Biochemist: This site mixes exposed leucines and aromatic rings with charged side chains, so a partner must cover greasy surface without stranding charges. The target is a lysine-specific metallo-endopeptidase domain-containing protein from Pyricularia oryzae, and the binder is a helical miniprotein of 94 residues.

Target sequence: MADAAYWAVEKQSNLRFRYFKTHTEGNINALQQAFHKIEKACDLGSDNIVFRCDPPNHHCDKAAGYVPLYPADESNNQVFLCPSFFNKYHYHDVDRGRILVHETSHIPYIRHTEDYNTYGLLASLALSKELSLYHADTFGWFALAAYNKDY

Starting binder: MTPELRALLSDARDHLERAVAIDDDDDDDDDVREAQRHGVRALFLVARVLEADPDNEDLKAAFDRFDGSLFESLSEIKRARAAFLREVRRALRR

Predicted structure:
């Protein structure tokens, strides 16, 4: 999914513009780097990100996954996956991919995205350029759109 | 509504009808995946319609419910998808 997004940022300018509102080469390069880092983070050969299933608190009561707020620097490398993430009655492989892109984008060395209390496809599409470039759910929905070839 | 928007809605309806038909048969992993692929494609198609015509409040409410159901149970996904199909069909009849 993240590899489809990596290519779509460059090759599918209309799709990129719908989600990120930009044609600027600097922004294109930054988005490509972020999706490349997400792809590497989700690869079994990657040692930079730790996926955990044992969160230290009750974050899983309300979420499929989360990234700790701290440390707020490049040493933050953990993504917690909650039991609901693995339940086929809640999610399937396509939704899991979108959630993984969303959550890994929060990691500071990857993109340090925010939620902005904004979730969902239509709400993400309505965000400004400045917010969308750092919006975790926009990253997830864009990657899914690229994977589904919504162009 | 323009012919372009009607074509998008018609394509979304076809995807949603396929997904609902799958939901009625069984719940194995491949069927759940296929139904959701159809539902997600319909979601993307209707998003283009709602960007162009934001005044369709009933369709937007059903869209938002289905979009939100992706964080809920499979039972809610199925119910929201069925409601979404009903509102897409209604919009096409206008």
């Amino acid at each position: 999914m993240a590899d489809a997004a990596y290519w779509a940022v460059e090759k599918q300018s209309n799709l990129r513009f719908r989600y990120f509102k930009t044609h600027t080469e600097g922004n294109i390069n930054a988005l490509q780097q972020a999706f490349h880092k997400i792809e590497k983070a989700c690869d079994l050969g990657s040692d930079n990100i730790v996926f955990r299933c044992d969160p230290p608190n009750h974050h899983c009561d309300k979420a499929a996954g989360y990234v700790p707020l701290y440390p707020a620097d490049e040493s933050n490398n953990q993504v917690f996956l909650c039991p609901s993430f693995f339940n086929k009655y809640h999610y399937h492989d396509v939704d899991r991919g979108r959630i993984l892109v969303h959550e890994t984008s929060h990691i500071p060395y990857i993109r340090h995205t925010e939620d902005y209390n904004t979730y969902g496809l239509l709400a993400s599409l309505a965000l400004s350029k400045e917010l969308s470039l750092y919006h975790a759910d926009t990253f997830g929905w864009f990657a899914l759109a690229a994977y589904n070839k919504d162009y | 509504m323009t012919p372009e928007l009607r074509a998008l809605l018609s394509d979304a309806r076809d995807h949603l009808e396929r997904a609902v038909a799958i939901d009625d048969d069984d719940d194995d992993d491949d069927d759940v995946r296929e139904a959701q692929r159809h539902g997600v494609r319909a979601l993307f198609l209707v998003a283009r319609v709602l960007e162009a015509d934001p005044d369709n409040e009933d369709l937007k409410a059903a869209f938002d419910r289905f979009d939100g159901s992706l964080f809920e149970s499979l039972s809610e996904i199925k119910r929201a998808r069925a409601a979404f199909l009903r509102e897409v069909r209604r919009a096409l009849r206008r």

Structural biologist: Every structure and binding outcome we discuss is computed, not measured. Each variant changes the binder and is compared with the incumbent, the best design so far.

Biochemist: Binder Leu70, in helix 3, rests against target Asp95. What is the expected outcome of L70Y?

Structural biologist: Likely comparable to the start, which stays. Tyr70 lies against target Tyr91 instead, and binder Arg48 reaches target Arg18. Trading one partner for another may explain the tie.

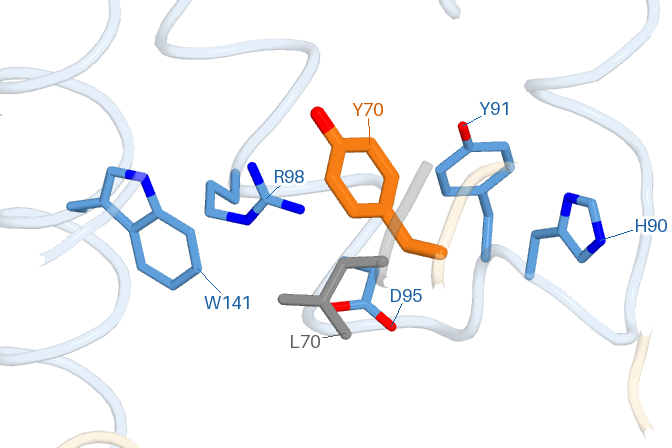
L70Y near target Tyr91 and Asp95, with the old side chain gray, the new one orange and target residues blue. The close-ups each come from a single predicted structure, whose polar contacts are dashed; the description keeps to bonds found in a majority of the models.

Biochemist: Rate D29S, F44V, L70F and E72K together. Asp29 pairs with target Lys88, Leu70 meets Asp95, and Glu72 grazes Tyr89 and His90. Phe44, in helix 2, contacts the target's Leu121, Trp141, Leu144, Ala145 and Asp150.

Structural biologist: Strongly negative for predicted affinity. No reliable complex emerges. Valine may be too short for the hydrophobic patch under Phe44, but a salt-bridging aspartate goes too, so the blame is unassigned.

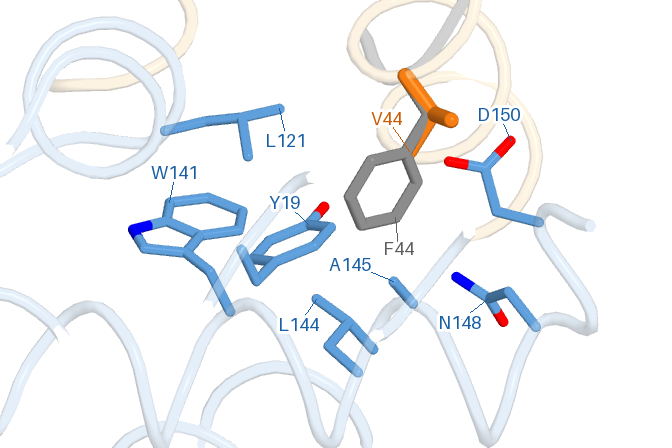
F44V laid onto the earlier design's pose, near target Leu121, Trp141 and Leu144.

Biochemist: Phe63, in helix 3, covers target Leu121 and Leu122. Is F63H neutral?

Structural biologist: No, it's predicted to be highly beneficial, and becomes the incumbent. His63 keeps both leucines, while binder Arg33 gains target His92 and binder Arg48 gains target Arg18. A smaller, more polar ring may sit more comfortably here, though the contacts hardly explain so large a gain.

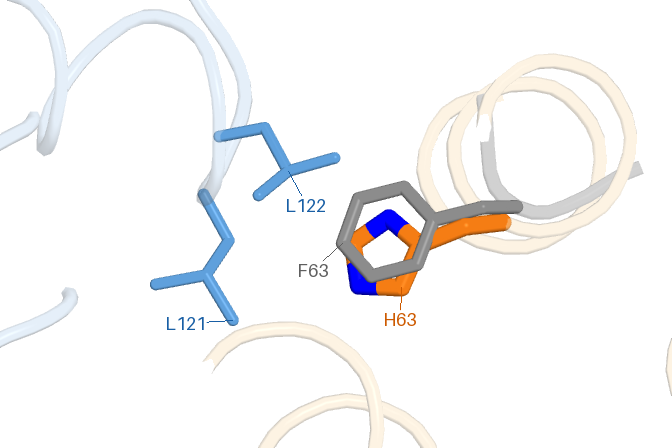
F63H beside target Leu121 and Leu122.

Biochemist: Phe71 ends helix 3 against target Tyr91. Is F71P an improvement or a regression?

Structural biologist: Neither; it's modelled on par, so we keep Phe71. Proline only brushes target Asn87, Tyr89 and His90. Binder Asp29 and Gln36 gain polar bonds to target Lys88, and Leu70 meets target His90, while Asp67 loses target Gly120. Those gains may offset the missing ring.

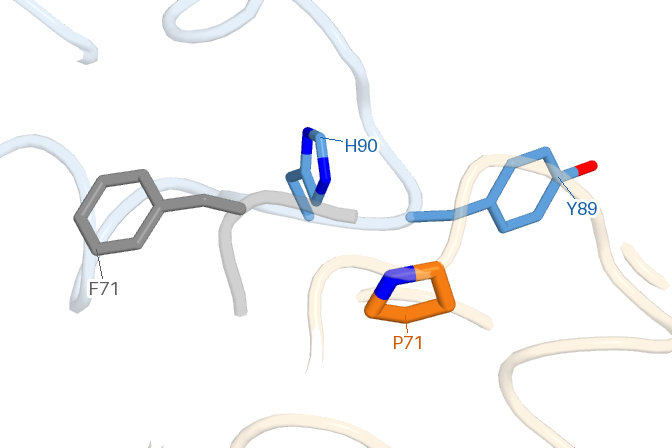
F71P near target Tyr89 and His90, with the old binder laid onto the new pose.

Biochemist: Would F44I alone be expected to raise or lower binding? Phe44 still covers the target patch around Leu121, Trp141 and Ala145.

Structural biologist: It's predicted to lower it sharply. No convincing docking appears, so being hydrophobic isn't enough. Isoleucine, like valine, branches at the beta carbon, which may fit this patch poorly and is less favorable in a helix.

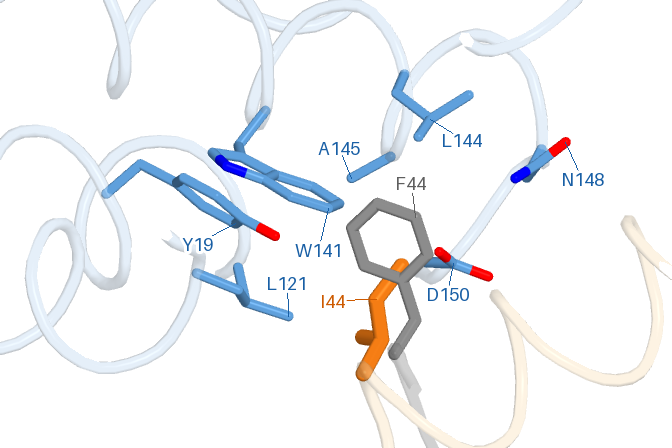
F44I with target Leu121, Trp141, Leu144 and Ala145.

Biochemist: What is expected of F44M, H63W, D64I and F71N? Phe44 sits on that same patch, His63 on the target's leucine pair and Phe71 on its Tyr91, while Asp64 skims its Leu122.

Structural biologist: Likely severely impaired, with no dependable placement. Two sensitive positions change at once. Tryptophan may be too bulky at 63, but methionine at 44 can't be judged separately.

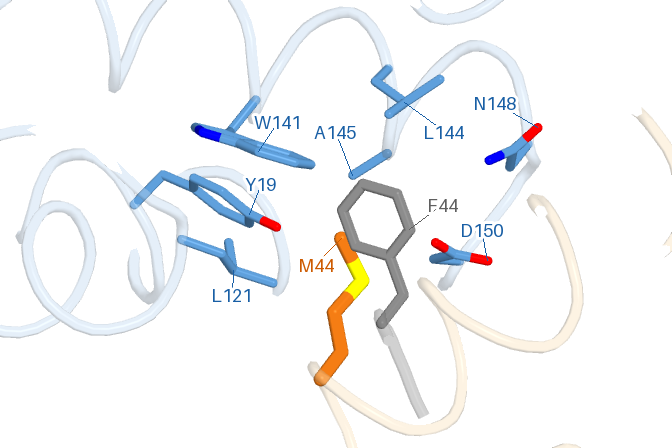
F44M with target Leu121, Trp141 and Leu144.

Biochemist: Rate H63R by itself, replacing the ring on target Leu121 and Leu122.

Structural biologist: Very negative, most likely. The binder no longer docks with any certainty. Leucines offer nothing to a long, charged side chain, so polarity alone probably isn't what makes histidine suitable.

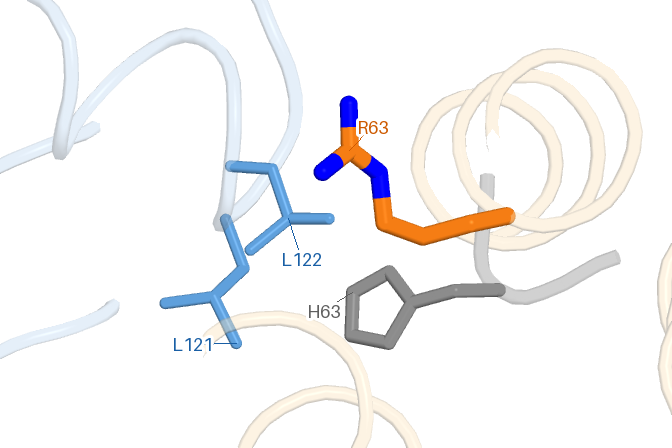
H63R beside target Leu121 and Leu122.

Biochemist: Is combining E34D, E51H, F71P and S73I neutral? Glu34 has no lasting partner. Glu51 forms a salt bridge with target Arg18 and touches Leu125, Phe71 meets target Tyr91, and Ser73 grazes target His90.

Structural biologist: No, it's predicted to be very detrimental. The binder shifts. His51 keeps Leu125 without the bridge, Pro71 meets target Tyr91 and Asp95, and Asp34 and Ile73 hold nothing steadily. Binder Gln36 gains a hydrogen bond to target His92, but Arg33 loses that residue, His63 loses target Leu121 and Asp67 loses target Gly120. F71P alone is tolerated, which points to the other changes or the combination.

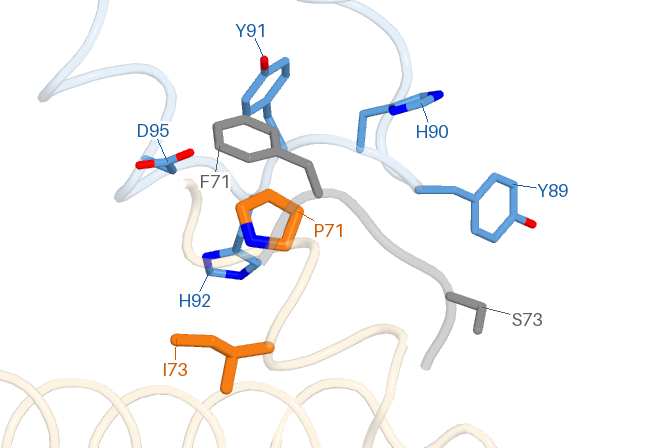
F71P and S73I near target His90, Tyr91 and Asp95, with the old binder laid onto the new pose.

Biochemist: Take R33K, F44L, D64N and E72D. Arg33 leans on target His92 and Phe44 covers the Trp141 patch, while Asp64 and Glu72 just skim target Leu122 and His90, respectively. Improvement or regression?

Structural biologist: A predicted improvement, and all four changes enter the incumbent. Lys33 moves to target Tyr91, Asn64 still skims Leu122, and Asp72 has no steady partner. Leu44 meets target Ala145, Asn148 and Asp150, while binder Leu43 loosens from target Leu121 and Trp141. Leucine evidently fits where isoleucine doesn't, perhaps because it branches farther out. The contacts don't explain the gain, and no single change can claim it.

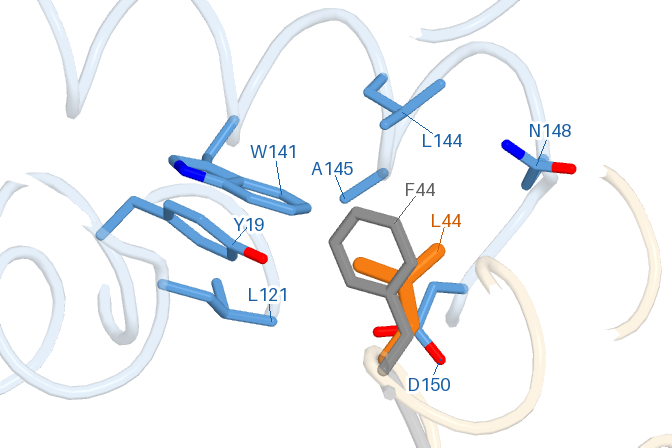
F44L with target Trp141, Ala145, Asn148 and Asp150.

Biochemist: Gln36, in helix 2, lies against target His92 and hydrogen-bonds to Asp95. Would Q36H be expected to raise or lower binding?

Structural biologist: Neither; it's predicted to leave binding unchanged, and Gln36 stays. Histidine preserves both interactions, presumably because it too can donate a hydrogen bond at a similar reach.

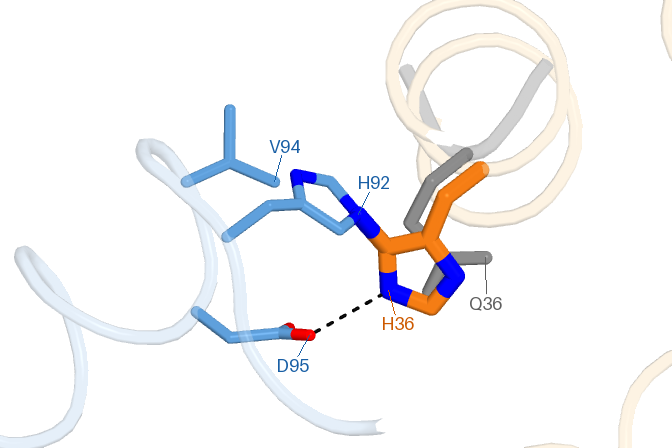
Q36H near target His92, Val94 and Asp95.

Biochemist: What is the expected outcome of H63Y, again over target Leu121 and Leu122?

Structural biologist: Likely much impaired. Tyr63 keeps only Leu122. Binder Gln36 and Leu70 lose target Asp95, and Asp67 loses target Trp141, although Asp29 gains target Lys88 and Leu43 gains Trp141. Since histidine also outdoes phenylalanine, I infer that a compact ring seats helix 3 best.

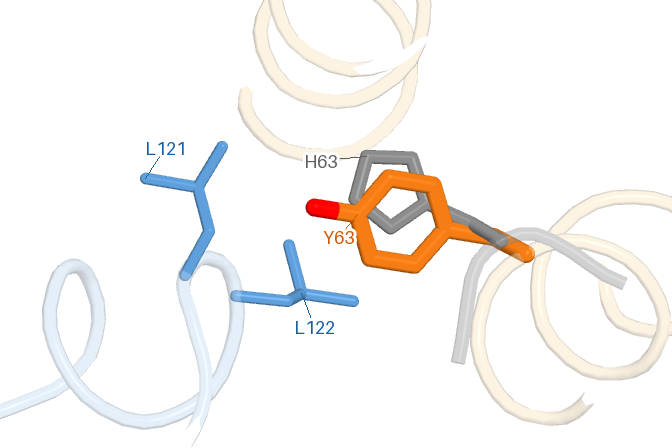
H63Y beside target Leu121 and Leu122.

Biochemist: Rate L43M, L44R, A47W and K60L. Leu44 contacts target Ala145, Asn148 and Asp150, and Ala47 sits against target Leu121. Leu43 brushes target Leu121 and Trp141, and Lys60 brushes Leu122.

Structural biologist: Strongly negative, most likely, with no trustworthy bound arrangement. Arginine brings charge to a largely nonpolar patch, and tryptophan adds bulk where alanine already touches the target. Either could be responsible, but neither is isolated.

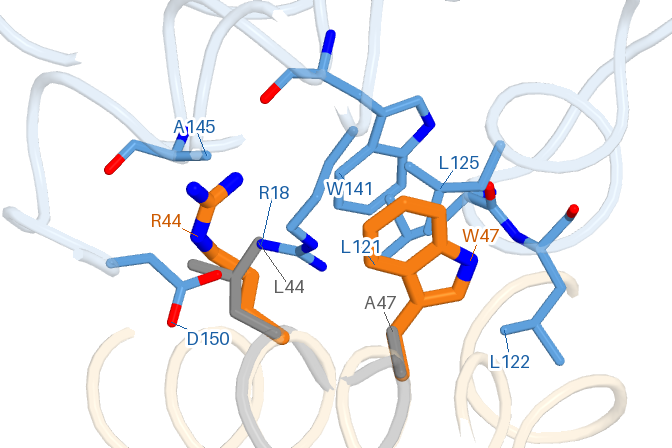
L44R and A47W laid onto the earlier design's pose, near target Leu121, Trp141 and Ala145.

Biochemist: Glu51, late in helix 2, pairs with target Arg18 and touches Leu125. Is E51F neutral?

Structural biologist: Yes, neutral by prediction, so the incumbent stands. Phe51 lies against Arg18, and binder Lys33, Arg48 and Lys60 add packing against target His92, Asp150 and Leu122, respectively. These contacts might compensate, or the salt bridge may simply be worth little.

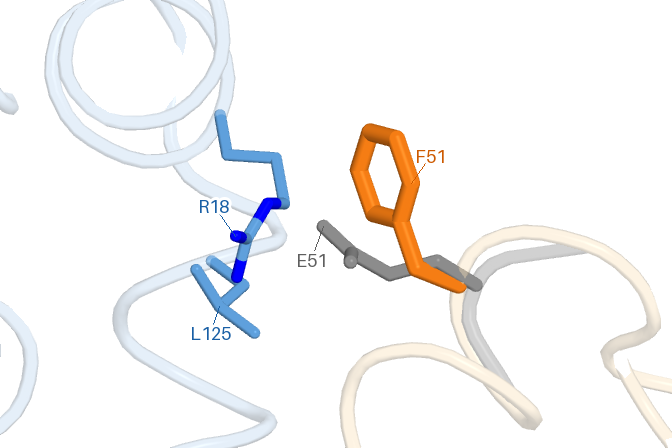
E51F beside target Arg18 and Leu125.

Biochemist: E51T replaces the same Arg18 partner with something shorter. Improvement or regression?

Structural biologist: Neither; it's computed to be on par and isn't kept. Thr51 scarcely reaches Leu125, and binder Val40 loses target Val94. With nothing replacing the bridge, I infer that it contributes little, as is common when water competes for the charges.

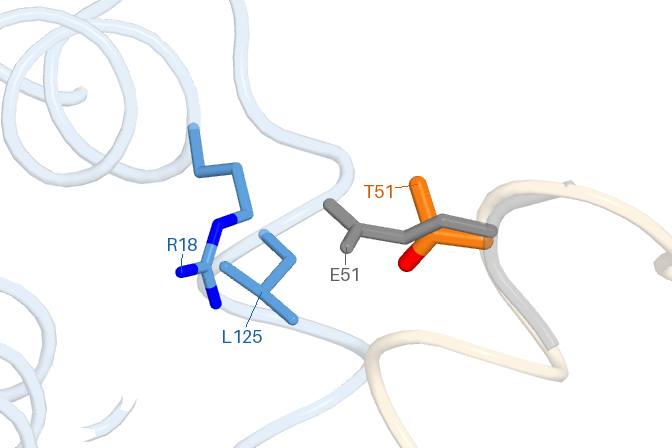
E51T beside target Arg18 and Leu125.

Biochemist: Would R37K, L43V, L45V and F71Y be expected to raise or lower binding? Arg37 pairs with target Asp93. Leu43 skims target Leu121 and Trp141, and Leu45 skims Asp150. Phe71 now touches target Tyr89, its backbone hydrogen-bonded to Lys88.

Structural biologist: They're predicted to lower it. Lys37 holds no steady partner, Tyr71 moves to target Tyr91, and Val45 still skims Asp150. Val43 and Leu44 gain target Trp141. The lost salt bridge is a plausible cause, but two added valines could also weaken helix 2.

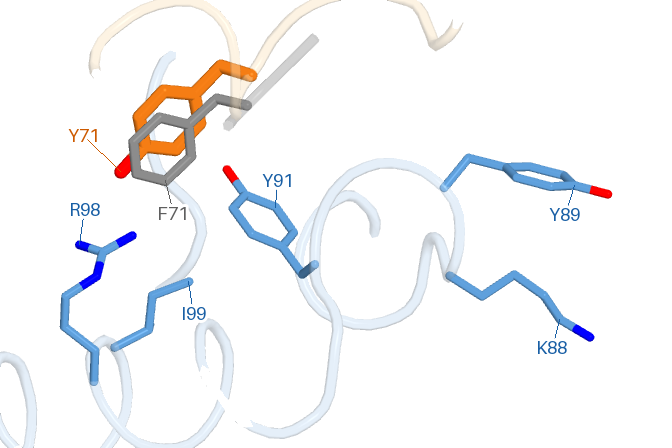
F71Y near target Lys88, Tyr89 and Tyr91.

Biochemist: What is expected of E51I, F71P, D72E and I77Q? Glu51 contacts target Arg18 and Leu125, and Phe71 target Lys88 and Tyr89. Asp72 has no lasting partner, and Ile77, in helix 4, grazes target His92.

Structural biologist: Likely comparable, so none is kept. Ile51 packs against Arg18 and Leu125. Pro71's backbone hydrogen-bonds to target His90, Gln77 bonds to the backbone of target Tyr89, and Glu72 brushes both. Binder Leu43 gains target Trp141, while Val40 and Leu70 lose target Val94 and Asp95. The exchanges seem to balance.

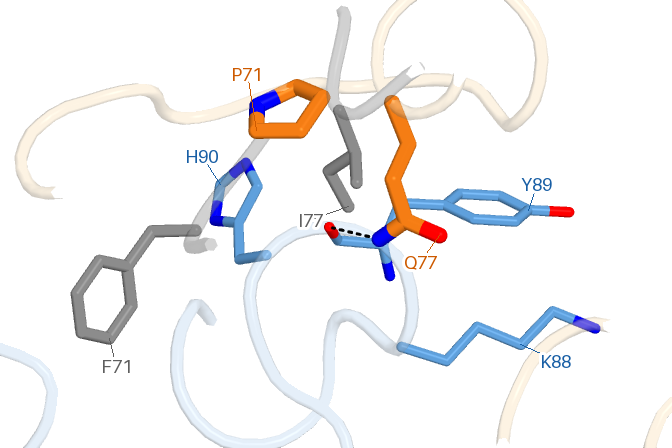
F71P and I77Q near target Lys88, Tyr89 and His90, with the old binder laid onto the new pose.

Biochemist: Which design is best overall?

Structural biologist: The one carrying F63H plus R33K, F44L, D64N and E72D. It's predicted to bind far better than the start, with a confidently modelled interface.

Its sequence: MTPELRALLSDARDHLERAVAIDDDDDDDDDVKEAQRHGVRALLLVARVLEADPDNEDLKAAHNRFDGSLFDSLSEIKRARAAFLREVRRALRR

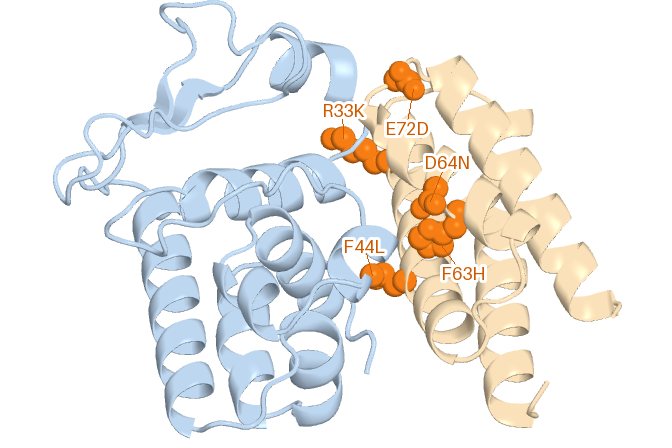
The final complex, with the target pale blue, the binder pale orange and side chains that differ from the start as orange spheres.

Biochemist: So what does this target want?

Structural biologist: The predictions favor helices 2 and 3 covering its hydrophobic surface with carefully shaped side chains. Binder position 63 does best with compact histidine over target Leu121 and Leu122. Position 44 accepts leucine or phenylalanine near target Ala145. Binder Val40, Ala47 and Leu50 extend the nonpolar cover.

Around that core, the favored design pairs Arg37 with target Asp93 and Arg48 with target Asp150. Its Arg41 hydrogen-bonds to target Asn148, and Asp67 to the backbone of target Leu121, though none of these is tested alone. Position 36 takes glutamine or histidine as a donor to target Asp95, and positions 51, 70 and 71 tolerate some substitution without predicted gain.

The clearest things to avoid are arginine or tyrosine at 63 and isoleucine at 44. Tryptophan at 47 or 63, and valine, methionine or arginine at 44, are suspect, but appear only alongside other changes.